A largely helical protein surface that mixes nonpolar side chains with amides and charged groups poses a double problem: a binder must cover the former without depriving the latter of hydrogen-bond partners. Such a site, on a PqqD family protein from Eubacteriales, was the target of the nanobody (VHH) described here. All structures were computed, and every statement about binding is a prediction from a modelled interface, not a measurement.

Target sequence: MIFNKVENSYIGLLREETDGTRLFYPRAHSKPHFMNKTVYEIWDLIDNRSAQEIVNILKHKYPGVSEQRLLNDVNHTIAYLLNLEMIREVK

Starting nanobody: EVQLVESGGGLVQPGGSLRLSCAASGYISSDFLFGWYRQAPGKGREFVAAITSGGTALYADSVKGRFTISRDNSKNTVYLQMNSLRAEDTAVYYCAAMGRGSYDFDYWGQGTQVTVSS

Co-folded model of the target and the binder:
């Protein structure tokens, strides 16, 4: 599966807060949400990429982290963002 | 406030099939994300599949084409149909749930054992 961001799927600038989190408001859900650093890094890489392609990029940045742990984090984040309708499968 | 109970595990030969069920009870919203994770002895917990409130399914590459996740919102039940089972699928399988406003899976079942052996 290949994923991309949904246009106009949130409100806000995704500005980094004091603790490194980023506040946003999904248009499909009215409550405020926060992206921690890991979620934001993965979200930023969702640009016509598969989960494995994202993991391959992150392996270079985090060589001490196992591929299985990166796969878990990436799949978790993709599922989360899909459920918020902030990303979609590219056909 | 949410309880998840897995069932349907067991012993099966390689190439066989099992269907796991995860019954959710308590305060459940239609916007919940459900997932299946597994943990083999001596290994960390591994993502298997997830299904969104809108019915979109996501699979780990290791199970894609063999496993199918589905949900029946009228019964508050999530299913994992496991086909073409292999020895490496041997694990305890956990159902997990996340509310739309949460990043974490806050609710986990006790697990159901799947053993693939001849």
């Amino acid at each position: 599966m290949i994923f991309n961001k949904v246009e106009n799927s949130y409100i806000g600038l995704l500005r980094e807060e004091t603790d490194g989190t980023r506040l946003f408001y999904p248009r499909a859900h009215s409550k405020p949400h926060f992206m921690n650093k890991t979620v934001y890094e993965i979200w930023d890489l969702i640009d016509n990429r598969s989960a494995q392609e994202i993991v391959n990029i992150l392996k270079h940045k985090y060589p001490g982290v196992s591929e299985q742990r990166l796969l878990n984090d990436v799949n978790h984040t993709i599922a989360y963002l899909l459920n918020l309708e902030m990303i979609r499968e590219v056909k | 406030e949410v309880q998840l109970v897995e069932s349907g595990g067991g012993l099966v030969q390689p190439g066989g099939s099992l269907r796991l069920s995860c019954a959710a009870s308590g305060y459940i919203s239609s916007d919940f994300l459900f997932g299946w994770y597994r943990q083999a002895p001596g290994k960390g917990r591994e993502f298997v599949a997830a299904i969104t409130s809108g019915g979109t399914a996501l699979y780990a590459d290791s199970v894609k084409g063999r496993f199918t996740i589905s949900r029946d919102n009228s019964k508050n039940t999530v299913y994992l149909q496991m086909n073409s089972l292999r020895a490496e699928d041997t694990a305890v399988y956990y159902c997990a749930a996340m509310g739309r406003g949460s990043y974490d899976f806050d609710y986990w079942g006790q697990g159901t054992q799947v053993t693939v052996s001849s």

Residues were numbered sequentially along each chain, not by an antibody scheme. All substitutions were in the nanobody, and each mutant was compared with the parent sequence, meaning the best design up to that point.

Mutant 1 carried p.Leu58Trp + p.Arg100Ala. In CDR2, Leu58 had rested against target Phe3, Asn75, Ile78 and Ala79. In CDR3, Arg100 had lain against target His29 and Leu84, hydrogen-bonded with His33 and the Asn83 backbone, and formed a salt bridge with Glu85. With this pair, predicted binding went down sharply. No reliable complex emerged, so new contacts could not be assigned. The indole may have been too large for the leucine's place, although the arginine was lost at the same time.

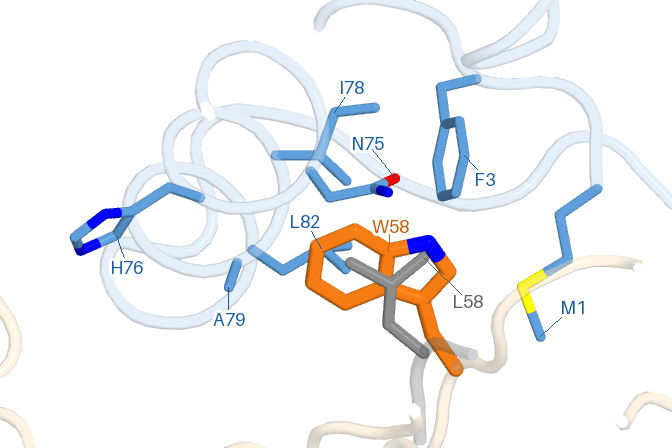
The p.Leu58Trp substitution, with the old side chain in gray, the new one in orange, and target residues including Phe3, Asn75, Ile78 and Ala79 in blue. Each close-up shows one of several predicted models, with close polar atoms joined by dashes; only those that persist from model to model count as bonds in the text.

Mutant 2, p.Ser53Tyr + p.Leu58Gly, altered the same leucine and CDR2 Ser53, which had hydrogen-bonded to target Asn83 through both backbone and side chain. Owing to these substitutions, the modelled complex weakened greatly, and its geometry was uncertain. Glycine presumably left the target's nonpolar patch uncovered, while tyrosine could not easily put a hydroxyl where serine had.

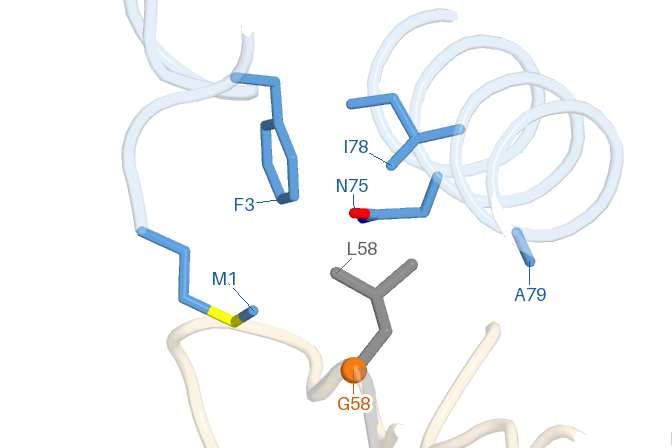
The p.Leu58Gly substitution, overlaid on the parent pose, near target Phe3, Ile78 and Ala79.

Mutant 3, p.Ser53Asn + p.Leu58Phe, placed an amide at the contact with target Asn83 and an aromatic ring at the contact with target Phe3 and Ile78. Once these changes were made, the predicted interaction was severely undermined, with no dependable placement of the nanobody. Each position had kept its polar or nonpolar character, suggesting that shape mattered at one or both.

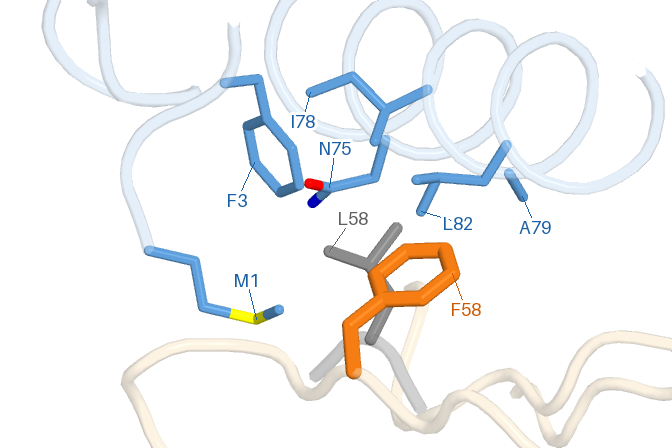
The p.Leu58Phe substitution beside target Phe3, Ile78, Ala79 and Leu82.

In mutant 4, p.Ser53Gly + p.Leu58Asp removed the hydroxyl bonded to target Asn83 and exchanged the leucine beside target Ile78 for a carboxylate. This variant was predicted to bind far less strongly. Its contacts could not be established, but burying a charge against nonpolar groups would probably have been costly.

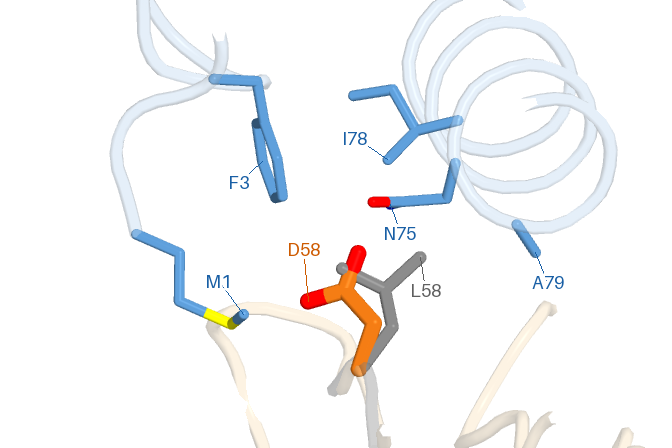
The p.Leu58Asp substitution, overlaid on the parent pose, with target Phe3, Asn75 and Ile78.

Mutant 5 combined p.Thr52Ile + p.Arg100Ser. CDR2 Thr52 had sat against target Leu82 and Asn83, while Arg100 had reached target residues including His29 and Glu85. The net prediction was much poorer binding. Ile52 kept the threonine's neighbours, whereas Ser100 only grazed target His29. The bulkier isoleucine may have suited the target's Asn83 amide poorly, or serine may have given up the arginine's contacts without otherwise steadying the loop.

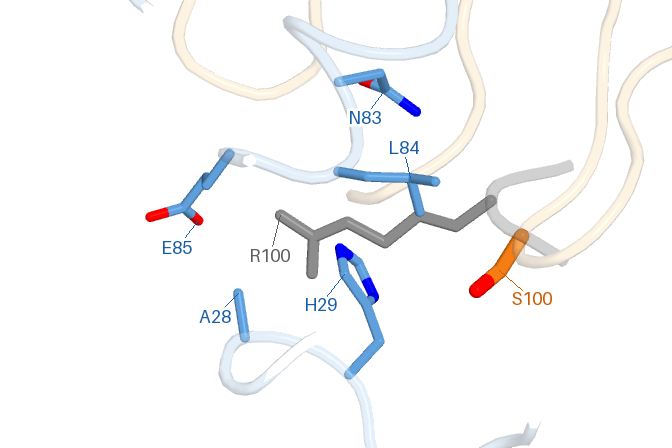
The p.Arg100Ser substitution near target His29, Asn83, Leu84 and Glu85.

Mutant 6 was p.Thr52Lys + p.Tyr103Arg + p.Phe105Trp. Besides the threonine next to target Leu82, it replaced CDR3 Tyr103, which had nestled among target Val39, His76 and Tyr80, hydrogen-bonding to Thr77 and, through its backbone, to His76. Nearby Phe105 had leaned on target His76. With these substitutions, predicted binding fell steeply, and no credible arrangement was found. Long cationic side chains were plausibly ill suited to places where neutral ones had packed.

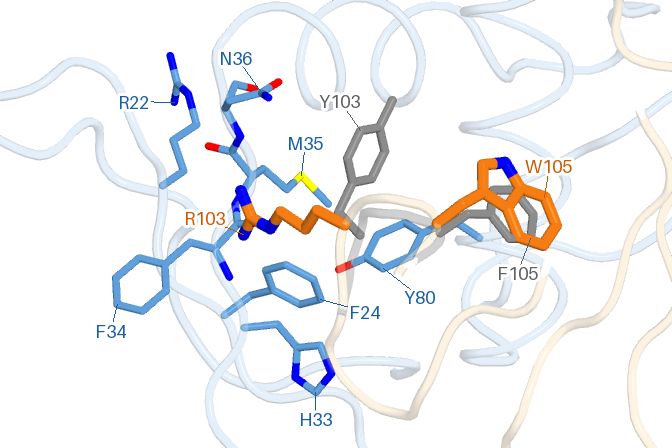
The p.Tyr103Arg + p.Phe105Trp substitutions, overlaid on the parent pose, near target His33, Phe34 and Tyr80.

Mutant 7, p.Ser53Pro + p.Tyr103His + p.Phe105Met, changed the serine bonded to target Asn83 and the aromatic residues around target His76. As a result, the complex was predicted to weaken greatly, and its interface could not be defined. Proline lacks serine's hydroxyl and backbone NH, and histidine lacks tyrosine's reach, so lost hydrogen bonds were one possible cause.

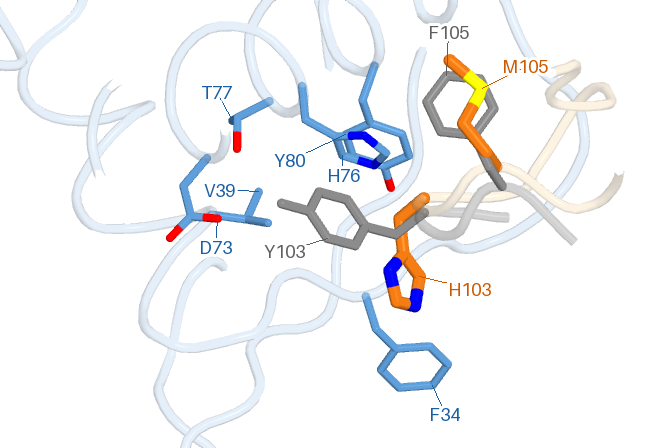
The p.Tyr103His + p.Phe105Met substitutions with target Val39, His76, Thr77 and Tyr80.

Mutant 8 introduced p.Asp31Asn + p.Phe105Trp into the still unchanged starting sequence. The backbone of CDR1 Asp31 had hydrogen-bonded to target Asn83, and Phe105 had contacted target His76. Once both were replaced, the predicted interaction was strengthened, and this mutant became the parent sequence. The new residues kept the same partners, so the contacts did not explain the gain. A broader ring against the histidine or the removal of a negative charge could have contributed.

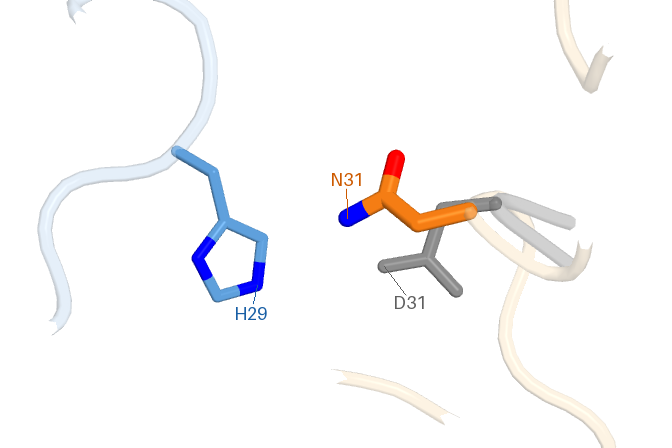
The p.Asp31Asn substitution with target His29.

Mutant 9 carried p.Asn31Ser + p.Phe32Val + p.Leu58Gln. Asn31 had made the backbone bond to target Asn83, its CDR1 neighbour Phe32 had brushed that residue, and Leu58 had covered the patch around target Phe3. The variant was expected to bind far less strongly. Ser31 retained the bond, while Val32 made no lasting contact. Gln58 hydrogen-bonded to target Asn75 and the Ala79 backbone and lay against Ile78, Ala79 and Leu82, but no longer Phe3. Elsewhere, nanobody Lys64 met target Met1, and nanobody Thr56 left target Leu82. The new polar bonds may have been poor compensation for leucine's hydrophobic fit.

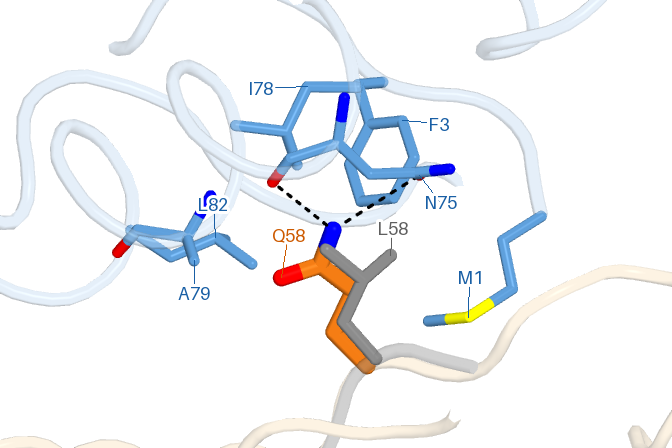
The p.Leu58Gln substitution among target Phe3, Asn75, Ile78, Ala79 and Leu82.

Mutant 10, p.Phe32Tyr + p.Ala57Thr, changed residues in CDR1 and CDR2 that had only skimmed target Asn83 and Met1, respectively. On balance, predicted binding was essentially unaffected, and the parent sequence was retained. Tyr32 had no persistent partner and Thr57 remained at the edge of target Met1, consistent with peripheral roles.

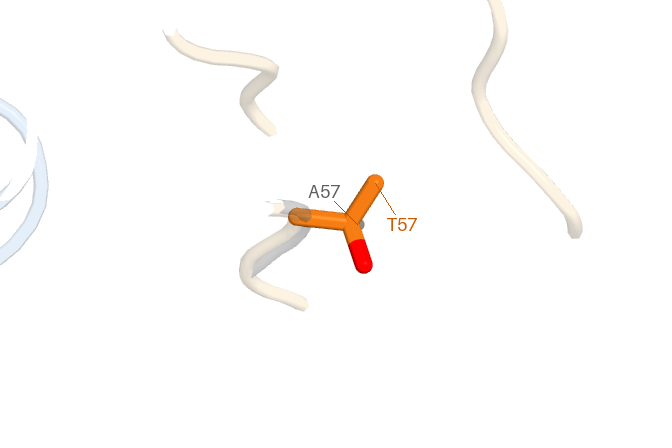
The p.Ala57Thr substitution, with no target residue close enough to be drawn.

Mutant 11 was p.Met98Ile + p.Trp105Phe. CDR3 Met98 had lain across target His76 and Tyr80, and Trp105 had adjoined the same histidine. With this pair, predicted binding went down. Phe105 still met target His76, but Ile98 scarcely reached Tyr80. Reducing both side chains' reach together may have left the histidine too thinly covered.

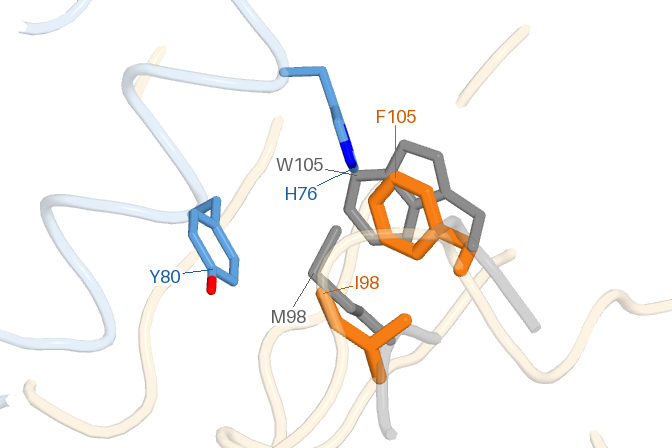
The p.Met98Ile + p.Trp105Phe substitutions beside target His76 and Tyr80.

Mutant 12, p.Met98Ile + p.Arg100Pro, again replaced the methionine on target His76 and Tyr80. In the model of the current parent, Arg100 rested on target His29 without its earlier polar bonds. Owing to these substitutions, the modelled complex strengthened, and both were carried forward. Ile98 only brushed target His76, and Pro100 target Lys31, so direct contacts did not account for the result. Proline may have stiffened CDR3 in a favourable shape. Isoleucine had now appeared in both a gain and a loss, so its own effect remained unclear.

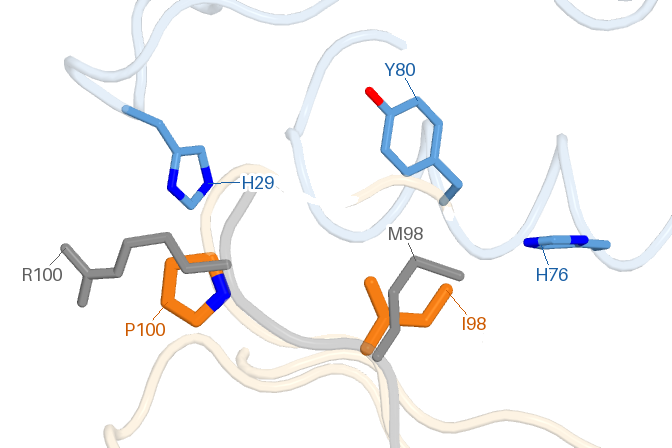
The p.Met98Ile + p.Arg100Pro substitutions with target His29, His76 and Tyr80.

Mutant 13 combined p.Ser53Leu + p.Tyr59Gln in CDR2. Ser53 had hydrogen-bonded to target Asn83, whereas Tyr59 had no stable contact. The overall prediction was poorer binding. Leu53 preserved the backbone bond but lost the side-chain bond, and Gln59 stayed out of the interface. The missing serine hydroxyl was the likelier cause, although an indirect effect of Gln59 was not excluded.

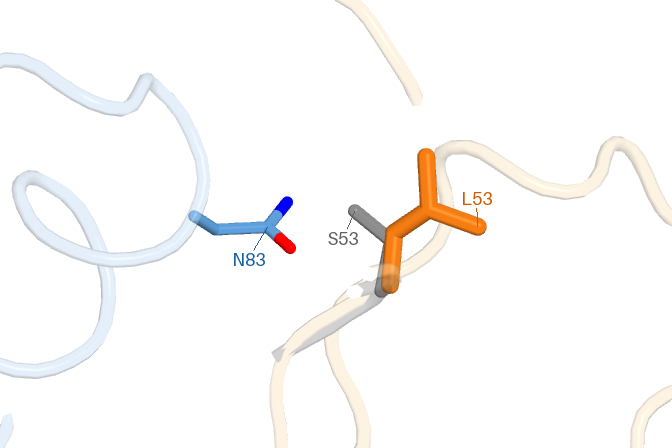
The p.Ser53Leu substitution beside target Asn83.

Mutant 14, p.Leu58Ser + p.Gly101Gln + p.Ser102Trp, shortened the leucine on target Phe3 and Ile78 and enlarged two CDR3 residues. Gly101 had lightly touched target Lys31 and His33, and Ser102 target Tyr80. With these changes, predicted binding dropped markedly, leaving no trustworthy model of the complex. Loss of hydrophobic cover was again a plausible cause, as was crowding of the loop.

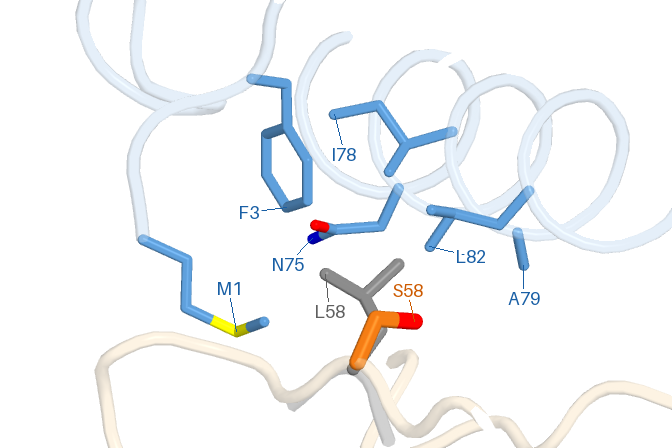
The p.Leu58Ser substitution near target Phe3, Asn75, Ile78 and Ala79.

Mutant 15 carried p.Ile28Thr + p.Ala57Thr. CDR1 Ile28 had made no sustained contact, and Ala57 had just reached target Met1. After these substitutions, the complex was predicted to hold about as before, and neither was kept. The threonines remained equally peripheral. Nanobody Asn31 lost its backbone bond to target Asn83, apparently at little cost.

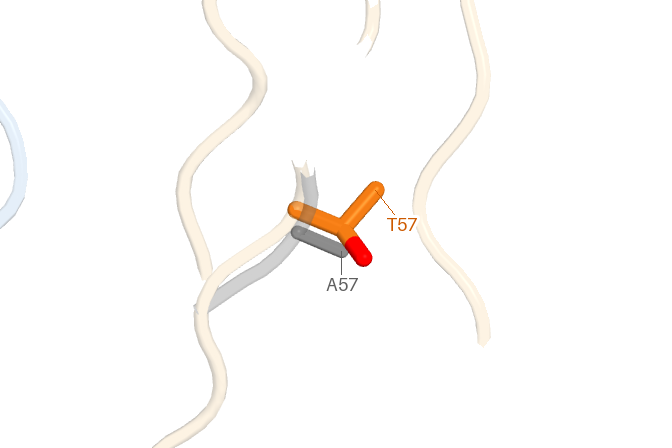
The p.Ala57Thr substitution, with no target residue within drawing distance.

Mutant 16 was p.Ile28Thr + p.Gly54Arg + p.Thr56Arg. Neither Ile28 nor CDR2 Gly54 had steadily engaged the target, while Thr56 had rested on target Leu82. Once the substitutions were made, the predicted interaction was strengthened, and all three entered the parent sequence. Arg54 lay along target Glu85 and formed a salt bridge with it, whereas Thr28 and Arg56 had no lasting partners. Nanobody Tyr103 gained a hydrogen bond to target His76, and framework Phe47 lost its packing against target Asn72. The new charge pair was the most direct explanation, but it was not tested alone.

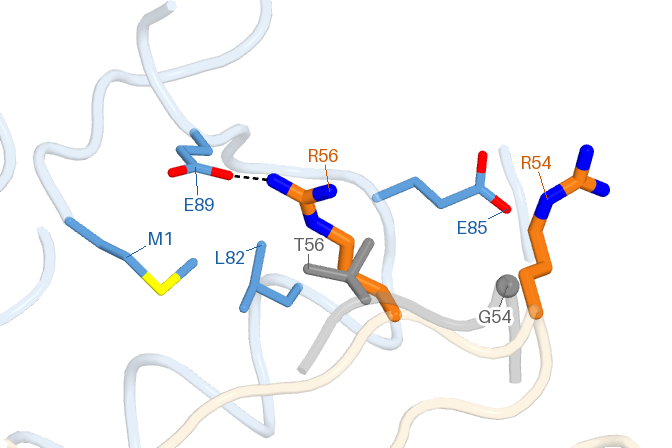
The p.Gly54Arg + p.Thr56Arg substitutions with target Met1, Leu82, Glu85 and Glu89.

Mutant 17, p.Phe32Leu + p.Leu33Phe + p.Thr52Gly, altered the surroundings of target Asn83. Phe32 had grazed that residue, CDR1 Leu33 had pressed against it and target Ala79, and Thr52 against it and target Leu82. This variant was predicted to bind far less strongly and could not be placed reliably. Adding bulk at one point while removing it at another may have spoiled the fit to the helix.

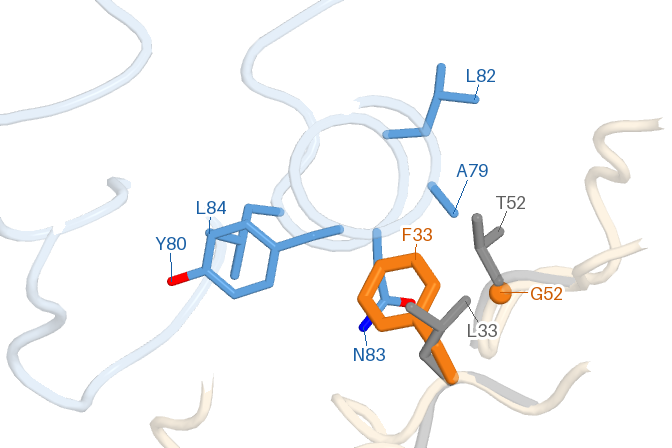
The p.Leu33Phe + p.Thr52Gly substitutions, overlaid on the parent pose, near target Ala79, Leu82 and Asn83.

Mutant 18, p.Arg54Pro + p.Ser102Pro, replaced the arginine paired with target Glu85 and the serine at the fringe of target Tyr80. The computed outcome was much poorer binding, with no well-defined interface. Proline could not have sustained the salt bridge, and its constrained backbone may have distorted either loop.

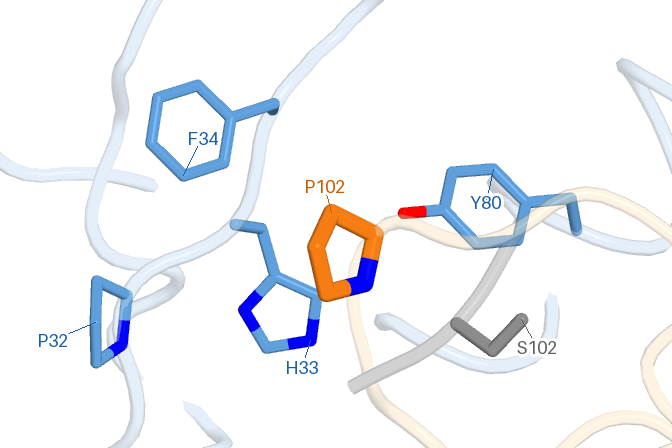
The p.Ser102Pro substitution near target Pro32, His33, Phe34 and Tyr80.

Mutant 19 combined p.Thr52Arg + p.Tyr103Met. Thr52 had adjoined target Leu82 and Asn83, and Tyr103 had engaged target Val39, His76, Thr77 and Tyr80. Owing to this pair, the modelled complex weakened greatly, and its contacts were unresolved. Methionine offered neither ring nor hydroxyl, and arginine was possibly too long for the threonine's place.

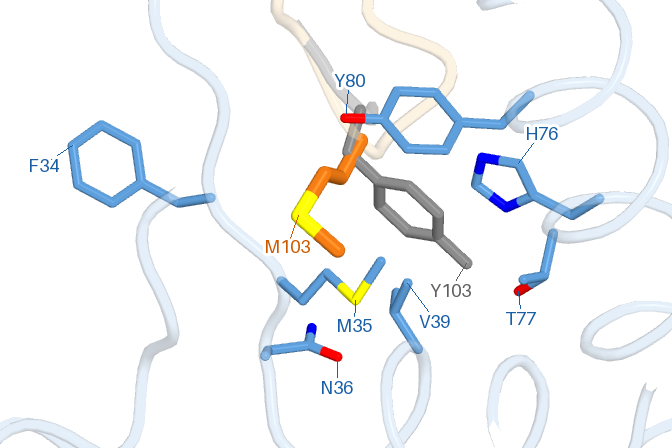
The p.Tyr103Met substitution, overlaid on the parent pose, with target Val39, His76, Thr77 and Tyr80.

The best design overall was mutant 16, which had accumulated p.Ile28Thr + p.Asp31Asn + p.Gly54Arg + p.Thr56Arg + p.Met98Ile + p.Arg100Pro + p.Phe105Trp. Its interface was modelled with confidence, and its predicted binding was far better than that of the starting nanobody.

Final sequence: EVQLVESGGGLVQPGGSLRLSCAASGYTSSNFLFGWYRQAPGKGREFVAAITSRGRALYADSVKGRFTISRDNSKNTVYLQMNSLRAEDTAVYYCAAIGPGSYDWDYWGQGTQVTVSS

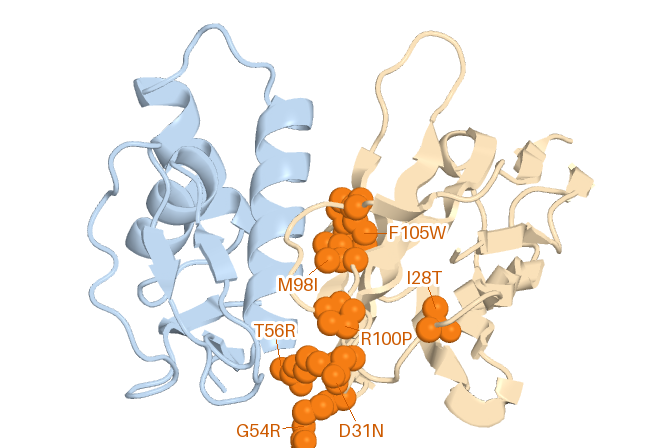
The whole final complex, with the target in pale blue, the nanobody in pale orange, and side chains that differ from the start as orange spheres.

Taken together, the predictions favoured a close fit to the target's helical face from Asn72 to Asn83, although every mutant carried several substitutions and individual roles were therefore inferred. The preferred nanobody had aliphatic Leu58 on target Phe3, Ile78 and Ala79, with Leu33 and the small hydroxyl residues Thr52 and Ser53 around target Asn83. Aromatic Tyr103 and Trp105 covered target His76, the tyrosine also bonding to target Thr77, while the backbones of framework Arg45 and Phe47 held target Asn72. Predicted gains accompanied a neutral amide at nanobody position 31, the larger ring at 105, proline at 100, and an arginine at 54 facing target Glu85. The predictions disfavoured every combination that made position 58 aromatic, tiny, polar or charged, enlarged Leu33, replaced Thr52, Ser53 or Tyr103, or put prolines at 54 and 102.